# Changing a nanobody against Cmr5, side chain by side chain

An arginine stood out on the helical surface of Cmr5, a bacterial protein of the type III-B CRISPR system. Its positive charge lay beside a hydrophobic patch of tyrosine, phenylalanine and isoleucine, and the starting nanobody was modelled over both. All structures and effects on binding were computed rather than measured.

Target sequence: MANKTLEQEIAKFAYEKVKNSSENDKRNFKKLPALIITNGLIPTLAYYKEERNIYEAISDWLKNKKLIEGDALNYLLNSHSETLRRATLEVLKLSEYLKRFSEIEGE

Starting nanobody: QVQLQESGGGLVQAGGSLRLSCAASGSTYSIKDAGWYRQAPGKQRELVAVILDDLAFYADSVKGRFTISRDNAKNTVYLQMDSLRPEDTAVYYCNARLSGSQGDQYWGQGTQVTVSS

Backbone model:
Amino acid sequence: MANKTLEQEIAKFAYEKVKNSSENDKRNFKKLPALIITNGLIPTLAYYKEERNIYEAISDWLKNKKLIEGDALNYLLNSHSETLRRATLEVLKLSEYLKRFSEIEGE
Amino acid sequence: QVQLQESGGGLVQAGGSLRLSCAASGSTYSIKDAGWYRQAPGKQRELVAVILDDLAFYADSVKGRFTISRDNAKNTVYLQMDSLRPEDTAVYYCNARLSGSQGDQYWGQGTQVTVSS
């Protein structure tokens, strides 16, 4: 019950971010899980710093989870390792749904 | 060779119901992510509903009237369409990603739904 409700929250957030996104944004969403796994959350945020929609999707989610305040990259660079670990796990979960919705809504 | 086959379309009066089916055949792969799309004459294809695992999402125009579901034993995805309106008239297509198909999406041939006033 609790785990299903949490998955519904993540999936709903991802769907709303993807359904109005551009093709460029969808291509970036599809790459997101692999970039985080390969490079970590902080380098991924830095890479997408000028990709407003990608950066804001991650940032808005982390603010929703109360894992950051203000600018995501700056906050996480100065945070405890536990906060960064939790943020990374949360963004990985989100990124899988962002990718899955972007793949289905392609065309 | 994997093939998706839509069925269940037809002619129905406004306010009526139809149930569309999308079955995957010719494969041992199960449907993982799936969606229903529709295209009216002269219009672009639009998303109707998406199912990821057990989670369903809908276009605003059909929310509350349509229900997407699936039966994993039959490897089939359904779209229950209630309270149909003339503006729901379109060819309905399913699209799916399969468990053993890394990133590949498959489209069905489409099934016509016509809602008369």
């Amino acid at each position: 019950m609790a785990n299903k409700t949490l998955e519904q929250e993540i999936a709903k957030f991802a769907y709303e971010k993807v359904k109005n996104s551009s093709e460029n944004d969808k291509r970036n969403f599809k790459k997101l899980p692999a970039l985080i796994i390969t490079n970590g959350l902080i380098p991924t945020l830095a890479y997408y710093k000028e990709e407003r929609n990608i950066y804001e999707a991650i940032s808005d989610w982390l603010k929703n989870k109360k894992l950051i305040e203000g600018d995501a990259l700056n906050y996480l660079l100065n945070s405890h390792s536990e906060t960064l670990r939790r943020a990374t796990l949360e963004v990985l979960k989100l990124s899988e749904y962002l990718k899955r919705f972007s793949e289905i809504e392609g065309e | 060779q994997v093939q998706l086959q839509e069925s269940g379309g037809g002619l129905v009066q406004a306010g009526g119901s139809l149930r569309l089916s999308c079955a995957a055949s010719g494969s041992t792969y199960s449907i993982k992510d799936a969606g229903w799309y529709r295209q009216a004459p002269g219009k672009q294809r639009e998303l109707v509903a998406v199912i990821l695992d057990d989670l369903a999402f809908y276009a605003d125009s059909v929310k509350g009237r349509f229900t997407i579901s699936r039966d994993n034993a039959k490897n089939t995805v359904y779209l229950q369409m209630d309270s149909l309106r003339p503006e729901d008239t379109a060819v309905y297509y399913c699209n799916a990603r399969l468990s053993g198909s890394q990133g590949d999406q498959y489209w069905g041939q489409g099934t016509q739904v016509t809602v008369s006033s």

Residues are numbered sequentially along each chain, not by an antibody convention. The arginine, target R100, formed salt bridges with binder D33 and D53. Binder V50 and L52 together covered the patch of target Y97, F101 and I104, while binder F57 lay against the helix carrying target Y15. Each design was made from the best one so far, called the baseline, and compared with it.

## 1. D33W/L52F

In CDR1, binder D33 paired with target R100 and rested against I104. In CDR2, binder L52 touched target Y97, R100 and F101. With both replaced by aromatic residues, the modelled interaction got much weaker.

The nanobody could no longer be placed reliably on the target. Lost charge pairing and crowding by the larger rings were both plausible causes, and this design could not separate them.

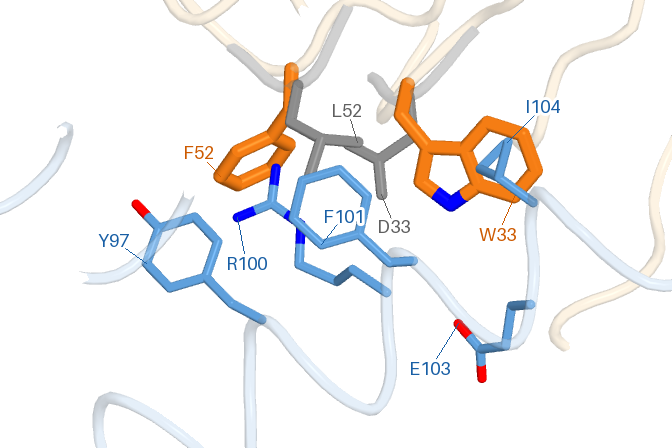
D33W/L52F laid onto the earlier pose near target Y97, R100, F101 and I104, with old side chains in gray, new ones in orange and target residues in blue. Each close-up shows one of several predicted models, with close polar atoms joined by dashes; only those that persist from model to model count as bonds in the text.

## 2. D33E

This change lengthened binder D33, the partner of target R100, by one methylene group and kept its negative charge. Predicted affinity decreased sharply.

No dependable arrangement of the complex emerged. Charge alone was apparently not enough: a salt bridge also depends on distance and angle, and the longer side chain may not have fitted between target R100 and I104.

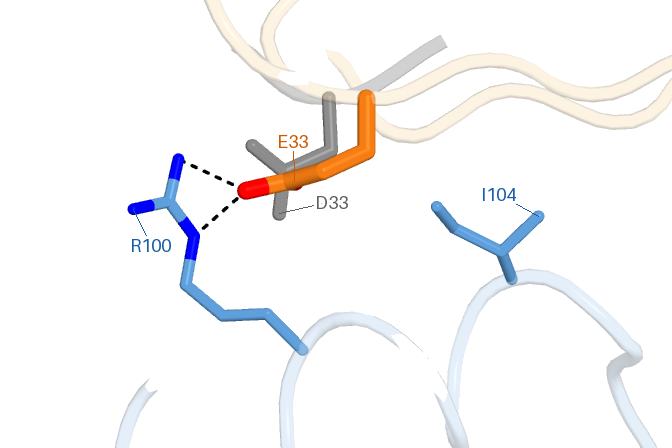
D33E beside target R100 and I104.

## 3. L52E/F57Y

Binder L52, on the hydrophobic patch, became glutamate, and binder F57, which touched target A11, K12, Y15 and F101, gained a hydroxyl group. The pair came out far behind in the prediction, so the starting nanobody remained the baseline.

Its position was too uncertain for contacts to be read. Both changes put polar atoms where nonpolar ones had packed, and burying such atoms is costly unless they find partners to replace water.

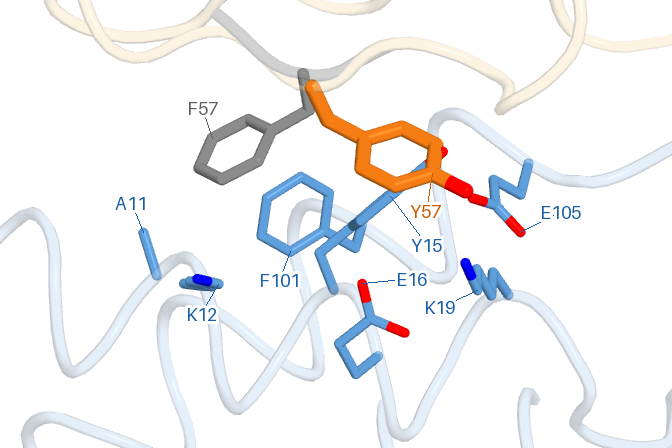
F57Y laid onto the earlier pose, among target residues including A11, K12, Y15 and F101.

## 4. K32R/Q105S

Binder K32 in CDR1 had no consistent contact with the target, while binder Q105 in CDR3 made a hydrogen bond to the backbone of target E103. This design came out ahead in the prediction, and both changes entered the baseline.

The new R32 formed a salt bridge with target E103, although it also approached the like charge of target R100. Binder S105 had no lasting contact, and binder R45 lost its salt bridge to target E107. Arginine's broad charged group may have gained more than was given up, but neither change was tested alone.

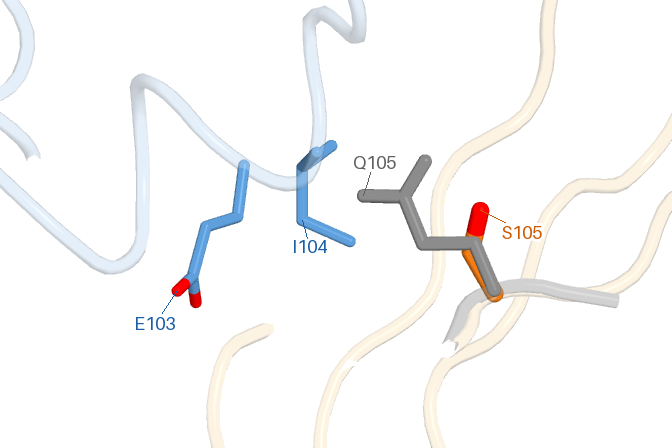
Q105S near target E103 and I104.

## 5. L55Y/F57W

Two CDR2 side chains grew: L55, which leaned on target Q8, and F57, which lay against target A11, K12, Y15 and F101. The result was a large decrease in predicted affinity.

The modelling gave no trustworthy placement. If this stretch of the loop already fitted closely against the helix, either larger ring could have pushed the surfaces apart.

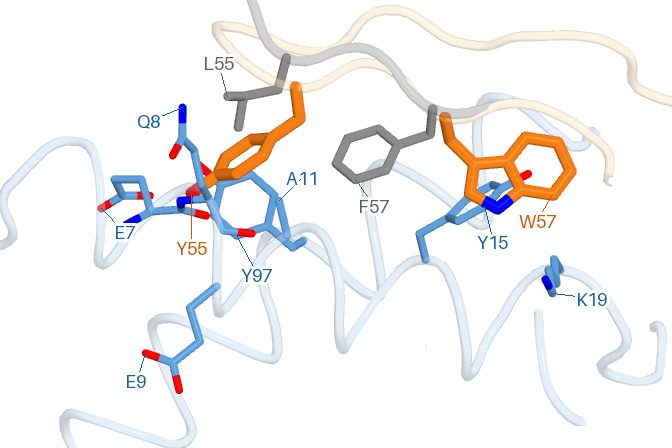
L55Y/F57W laid onto the earlier pose, with target residues including Q8, A11, Y15 and Y97.

## 6. R32W/L55Q

Tryptophan replaced binder R32, the partner of target E103, and glutamine replaced binder L55 beside target Q8. The modelled interaction became far weaker.

The complex had no well-defined geometry to inspect. Tryptophan could not have kept the salt bridge, and glutamine made a nonpolar contact polar, so either might have been responsible.

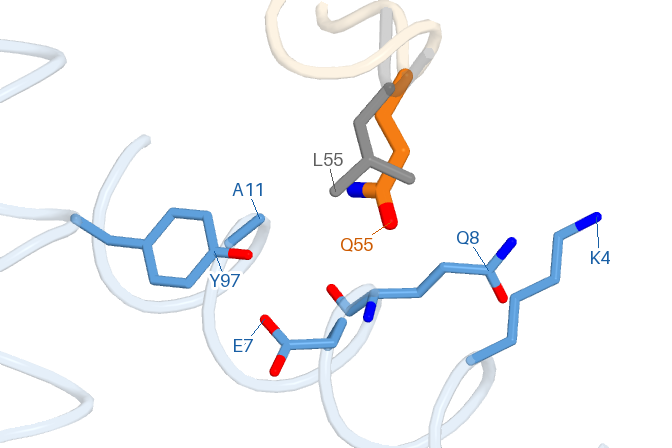
L55Q with target K4, E7, Q8, A11 and Y97.

## 7. A56G/G103S

Neither binder A56 in CDR2 nor binder G103 in CDR3 touched the target consistently. When they became glycine and serine, predicted affinity increased, and the pair was carried forward alongside K32R/Q105S.

The new residues also lacked regular partners on the target, so contacts did not explain the gain. Adding or removing glycine alters the shapes a backbone can adopt, and one of the loops may have settled more favorably.

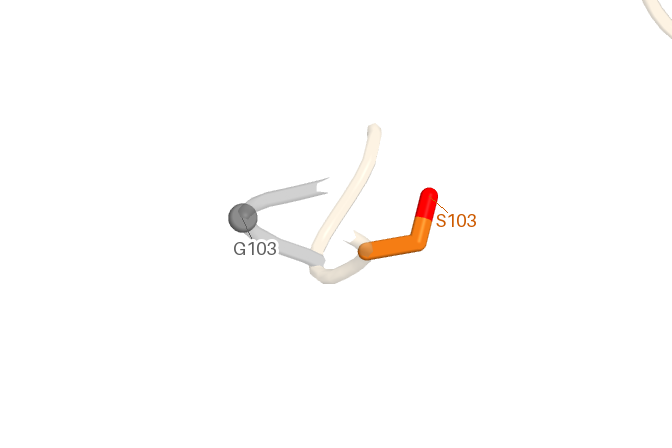
G103S, with the old binder laid onto the new pose and no target residue near enough to be drawn.

## 8. L55K/F57V

Binder L55, next to target Q8, became a charged lysine, and binder F57 exchanged its ring against target Y15 and F101 for a small branched side chain. In the prediction, this design fell far behind the baseline.

The nanobody adopted a different pose, with V57 against target A46 and Y47 and K55 holding no stable contact. Removing much of the loop's nonpolar surface probably left too little to favor the original site. A new contact need not signal a gain when the whole binder has moved.

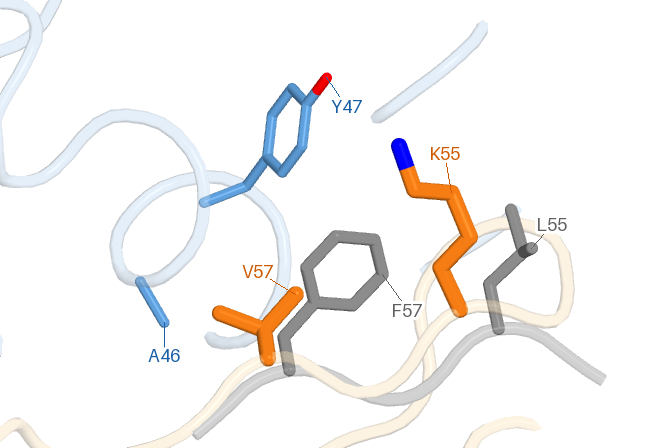
L55K/F57V with target A46 and Y47, the old binder laid onto the new pose.

## 9. G35L/L55H

Binder G35, which only grazed target I104, became leucine, while histidine took the place of binder L55 at target Q8. Predicted affinity dropped steeply.

No reliable pose was found. A glycine near a hydrophobic residue can look like a cavity to fill, but there may have been no room for leucine. The more polar histidine was an equally possible cause.

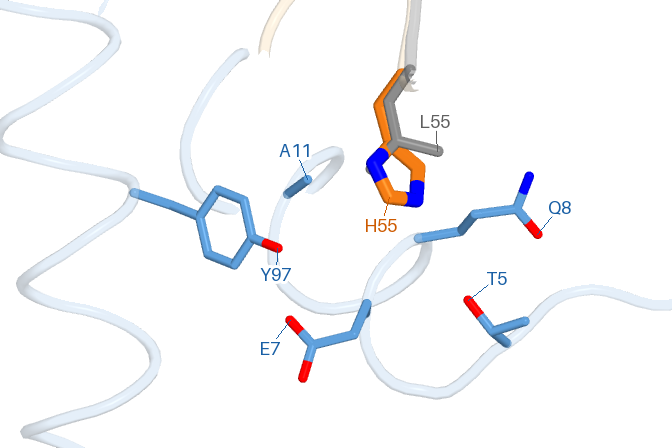
L55H laid onto the earlier pose near target T5, E7, Q8, A11 and Y97.

## 10. R32L/L55F

Binder R32, paired with target E103, became leucine, and binder L55, against target Q8, became phenylalanine. Together they made the modelled interaction much weaker.

The nanobody's placement was unresolved. Position 55 stayed hydrophobic, so any harm there more likely came from size or shape, although the lost charge at position 32 might have accounted for the whole result.

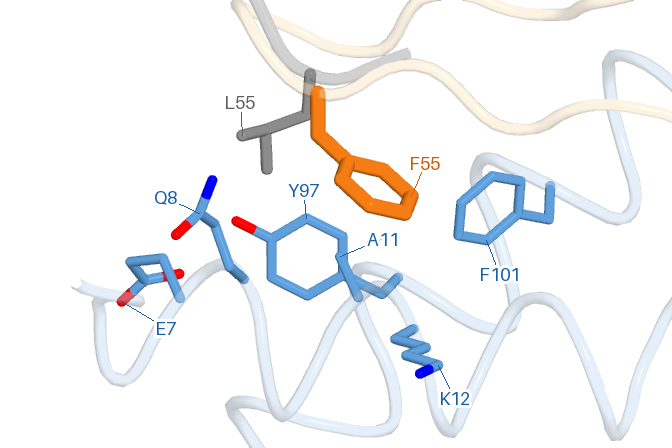
L55F laid onto the earlier pose, among target residues including Q8, A11, Y97 and F101.

## 11. A59P/R97E

Binder A59 brushed target Y15, and binder R97 in CDR3 lay against target E103 and formed a salt bridge with it. With proline at the first position and the charge reversed at the second, predicted affinity was essentially unchanged. Neither change was kept.

P59 still made only slight contact with target Y15, while E97 sat near the like charge of target E103. That salt bridge may have been worth little, as often happens when water can reach an ion pair, though compensation by the proline could not be excluded.

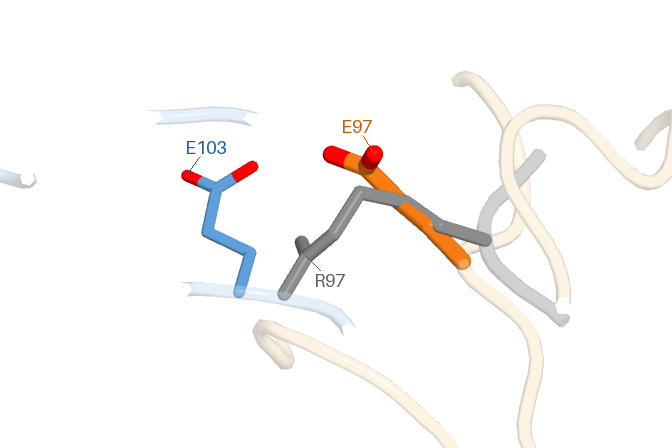
R97E next to target E103.

## 12. D33W

Tryptophan again replaced binder D33 at target R100 and I104, this time as the only change. The design finished far behind in the prediction.

It yielded no credible pose. D33W was therefore enough to cause a large loss on this baseline without L52F, probably by removing a partner of target R100 and adding bulk in a confined space.

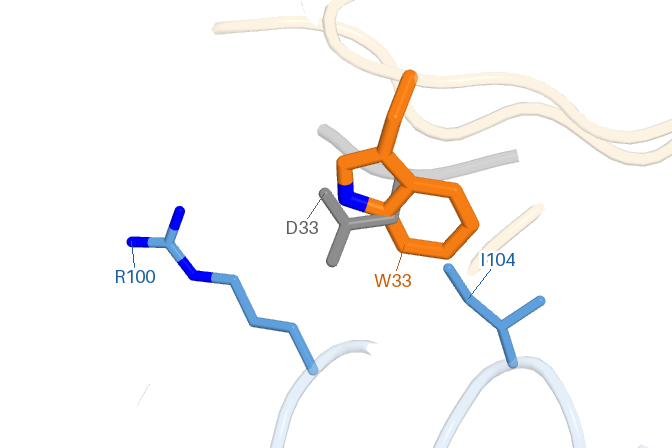
D33W with target R100 and I104.

## 13. A59W

The small binder A59, in marginal contact with target Y15, became tryptophan. The modelled interaction weakened greatly.

The prediction did not settle on a clear complex. Since compact proline had been tolerated in design 11, size was the likely problem. The large ring may have disturbed its binder neighbours Y58 and D60, which bonded to target Y15 and K19, respectively.

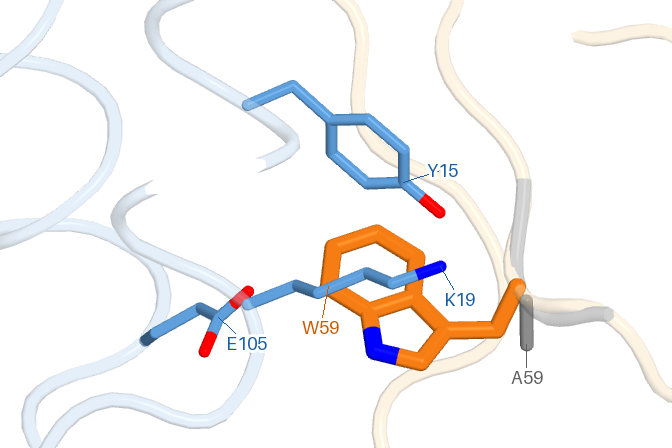
A59W near target Y15, K19 and E105.

## 14. S101N

Binder S101, a CDR3 residue with no persistent target contact, became asparagine. The modelled interaction got stronger, and S101N joined the baseline.

N101 did not engage the target steadily either, but contacts appeared elsewhere: binder Y37 and N95 met target E107, and binder L47 met target I104. The benefit thus seemed indirect, perhaps a shift in CDR3 that let the end of the target chain lie closer to the nanobody.

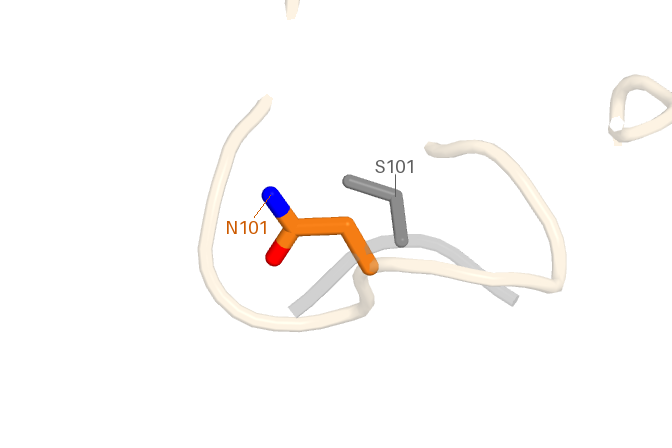
S101N, with no target residue close enough to be drawn.

## 15. D33H

Histidine replaced binder D33, which still paired with target R100 and touched I104. A large decrease in predicted affinity followed.

The pose was too doubtful to interpret. Histidine is bulkier than aspartate and usually neutral. Together with the glutamate and tryptophan results, this suggested that the position needed both a negative charge and a short reach.

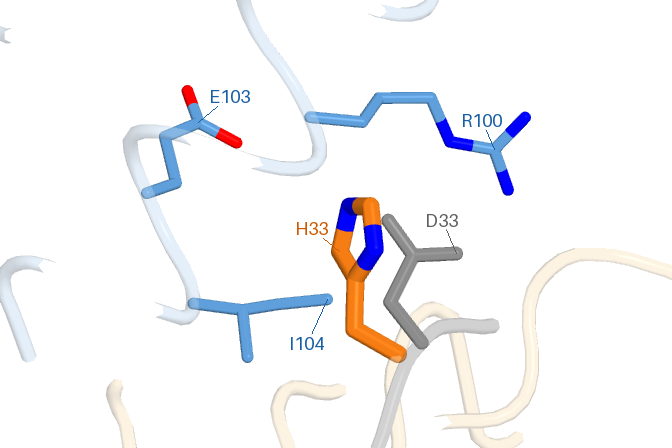
D33H beside target R100, E103 and I104.

## 16. R32I/A59G

Binder R32, which by now rested against target R100 and no longer bridged to E103, became isoleucine. Binder A59, at the edge of target Y15, became glycine. The prediction put this design far behind, and the baseline stood.

No convincing placement remained. Branched isoleucine may have fitted poorly where a long polar side chain had been, or glycine may have loosened the backbone between binder Y58 and D60.

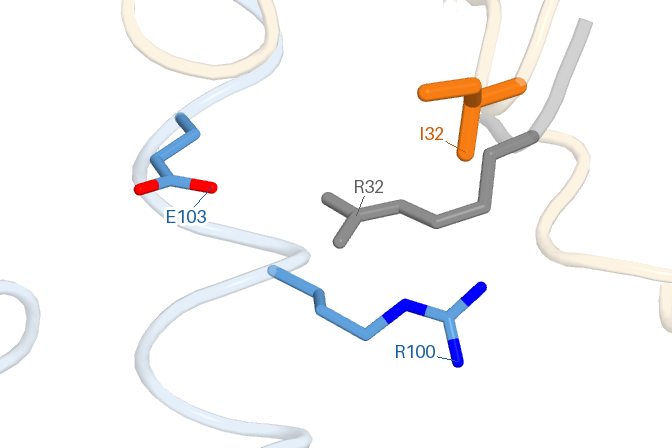
R32I with target R100 and E103.

## The resulting nanobody

The best overall was design 14, carrying K32R/A56G/S101N/G103S/Q105S. It came out far ahead of the starting nanobody in the prediction, with an interface modelled at moderate confidence.

Final sequence: QVQLQESGGGLVQAGGSLRLSCAASGSTYSIRDAGWYRQAPGKQRELVAVILDDLGFYADSVKGRFTISRDNAKNTVYLQMDSLRPEDTAVYYCNARLSGNQSDSYWGQGTQVTVSS

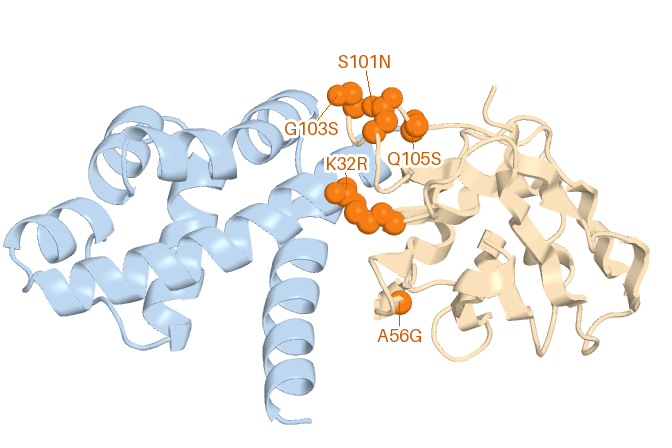
The whole final complex, with the target in pale blue, the binder in pale orange and the side chains that differ from the start as orange spheres.

## What this target wants from a binder

The predictions favored short acidic side chains at target R100, supplied by binder D33 and D53. The evidence was clearest for D33, where glutamate, histidine and tryptophan each caused a large loss alone. D53 was never varied.

Beside these charges, they favored the original nonpolar face of CDR2: V50 and L52 on the hydrophobic patch, L55 at target Q8, and F57 against target Y15 and F101. Every design that altered L52, L55 or F57 fell far behind, as did those with a hydrophobic residue in place of binder R32, although all of these changes came in pairs.

Around this core, binder D60 paired with target K19, and target E107 was held by binder Y37, R45, N95, R97, S105 and W107. The changes that were kept lay mostly at positions with no consistent contact beforehand. Overall, the predictions favored modest changes in the surrounding loops, while avoiding bulk at binder position 59, any replacement of D33, and shifts in size or polarity on the nonpolar face of CDR2.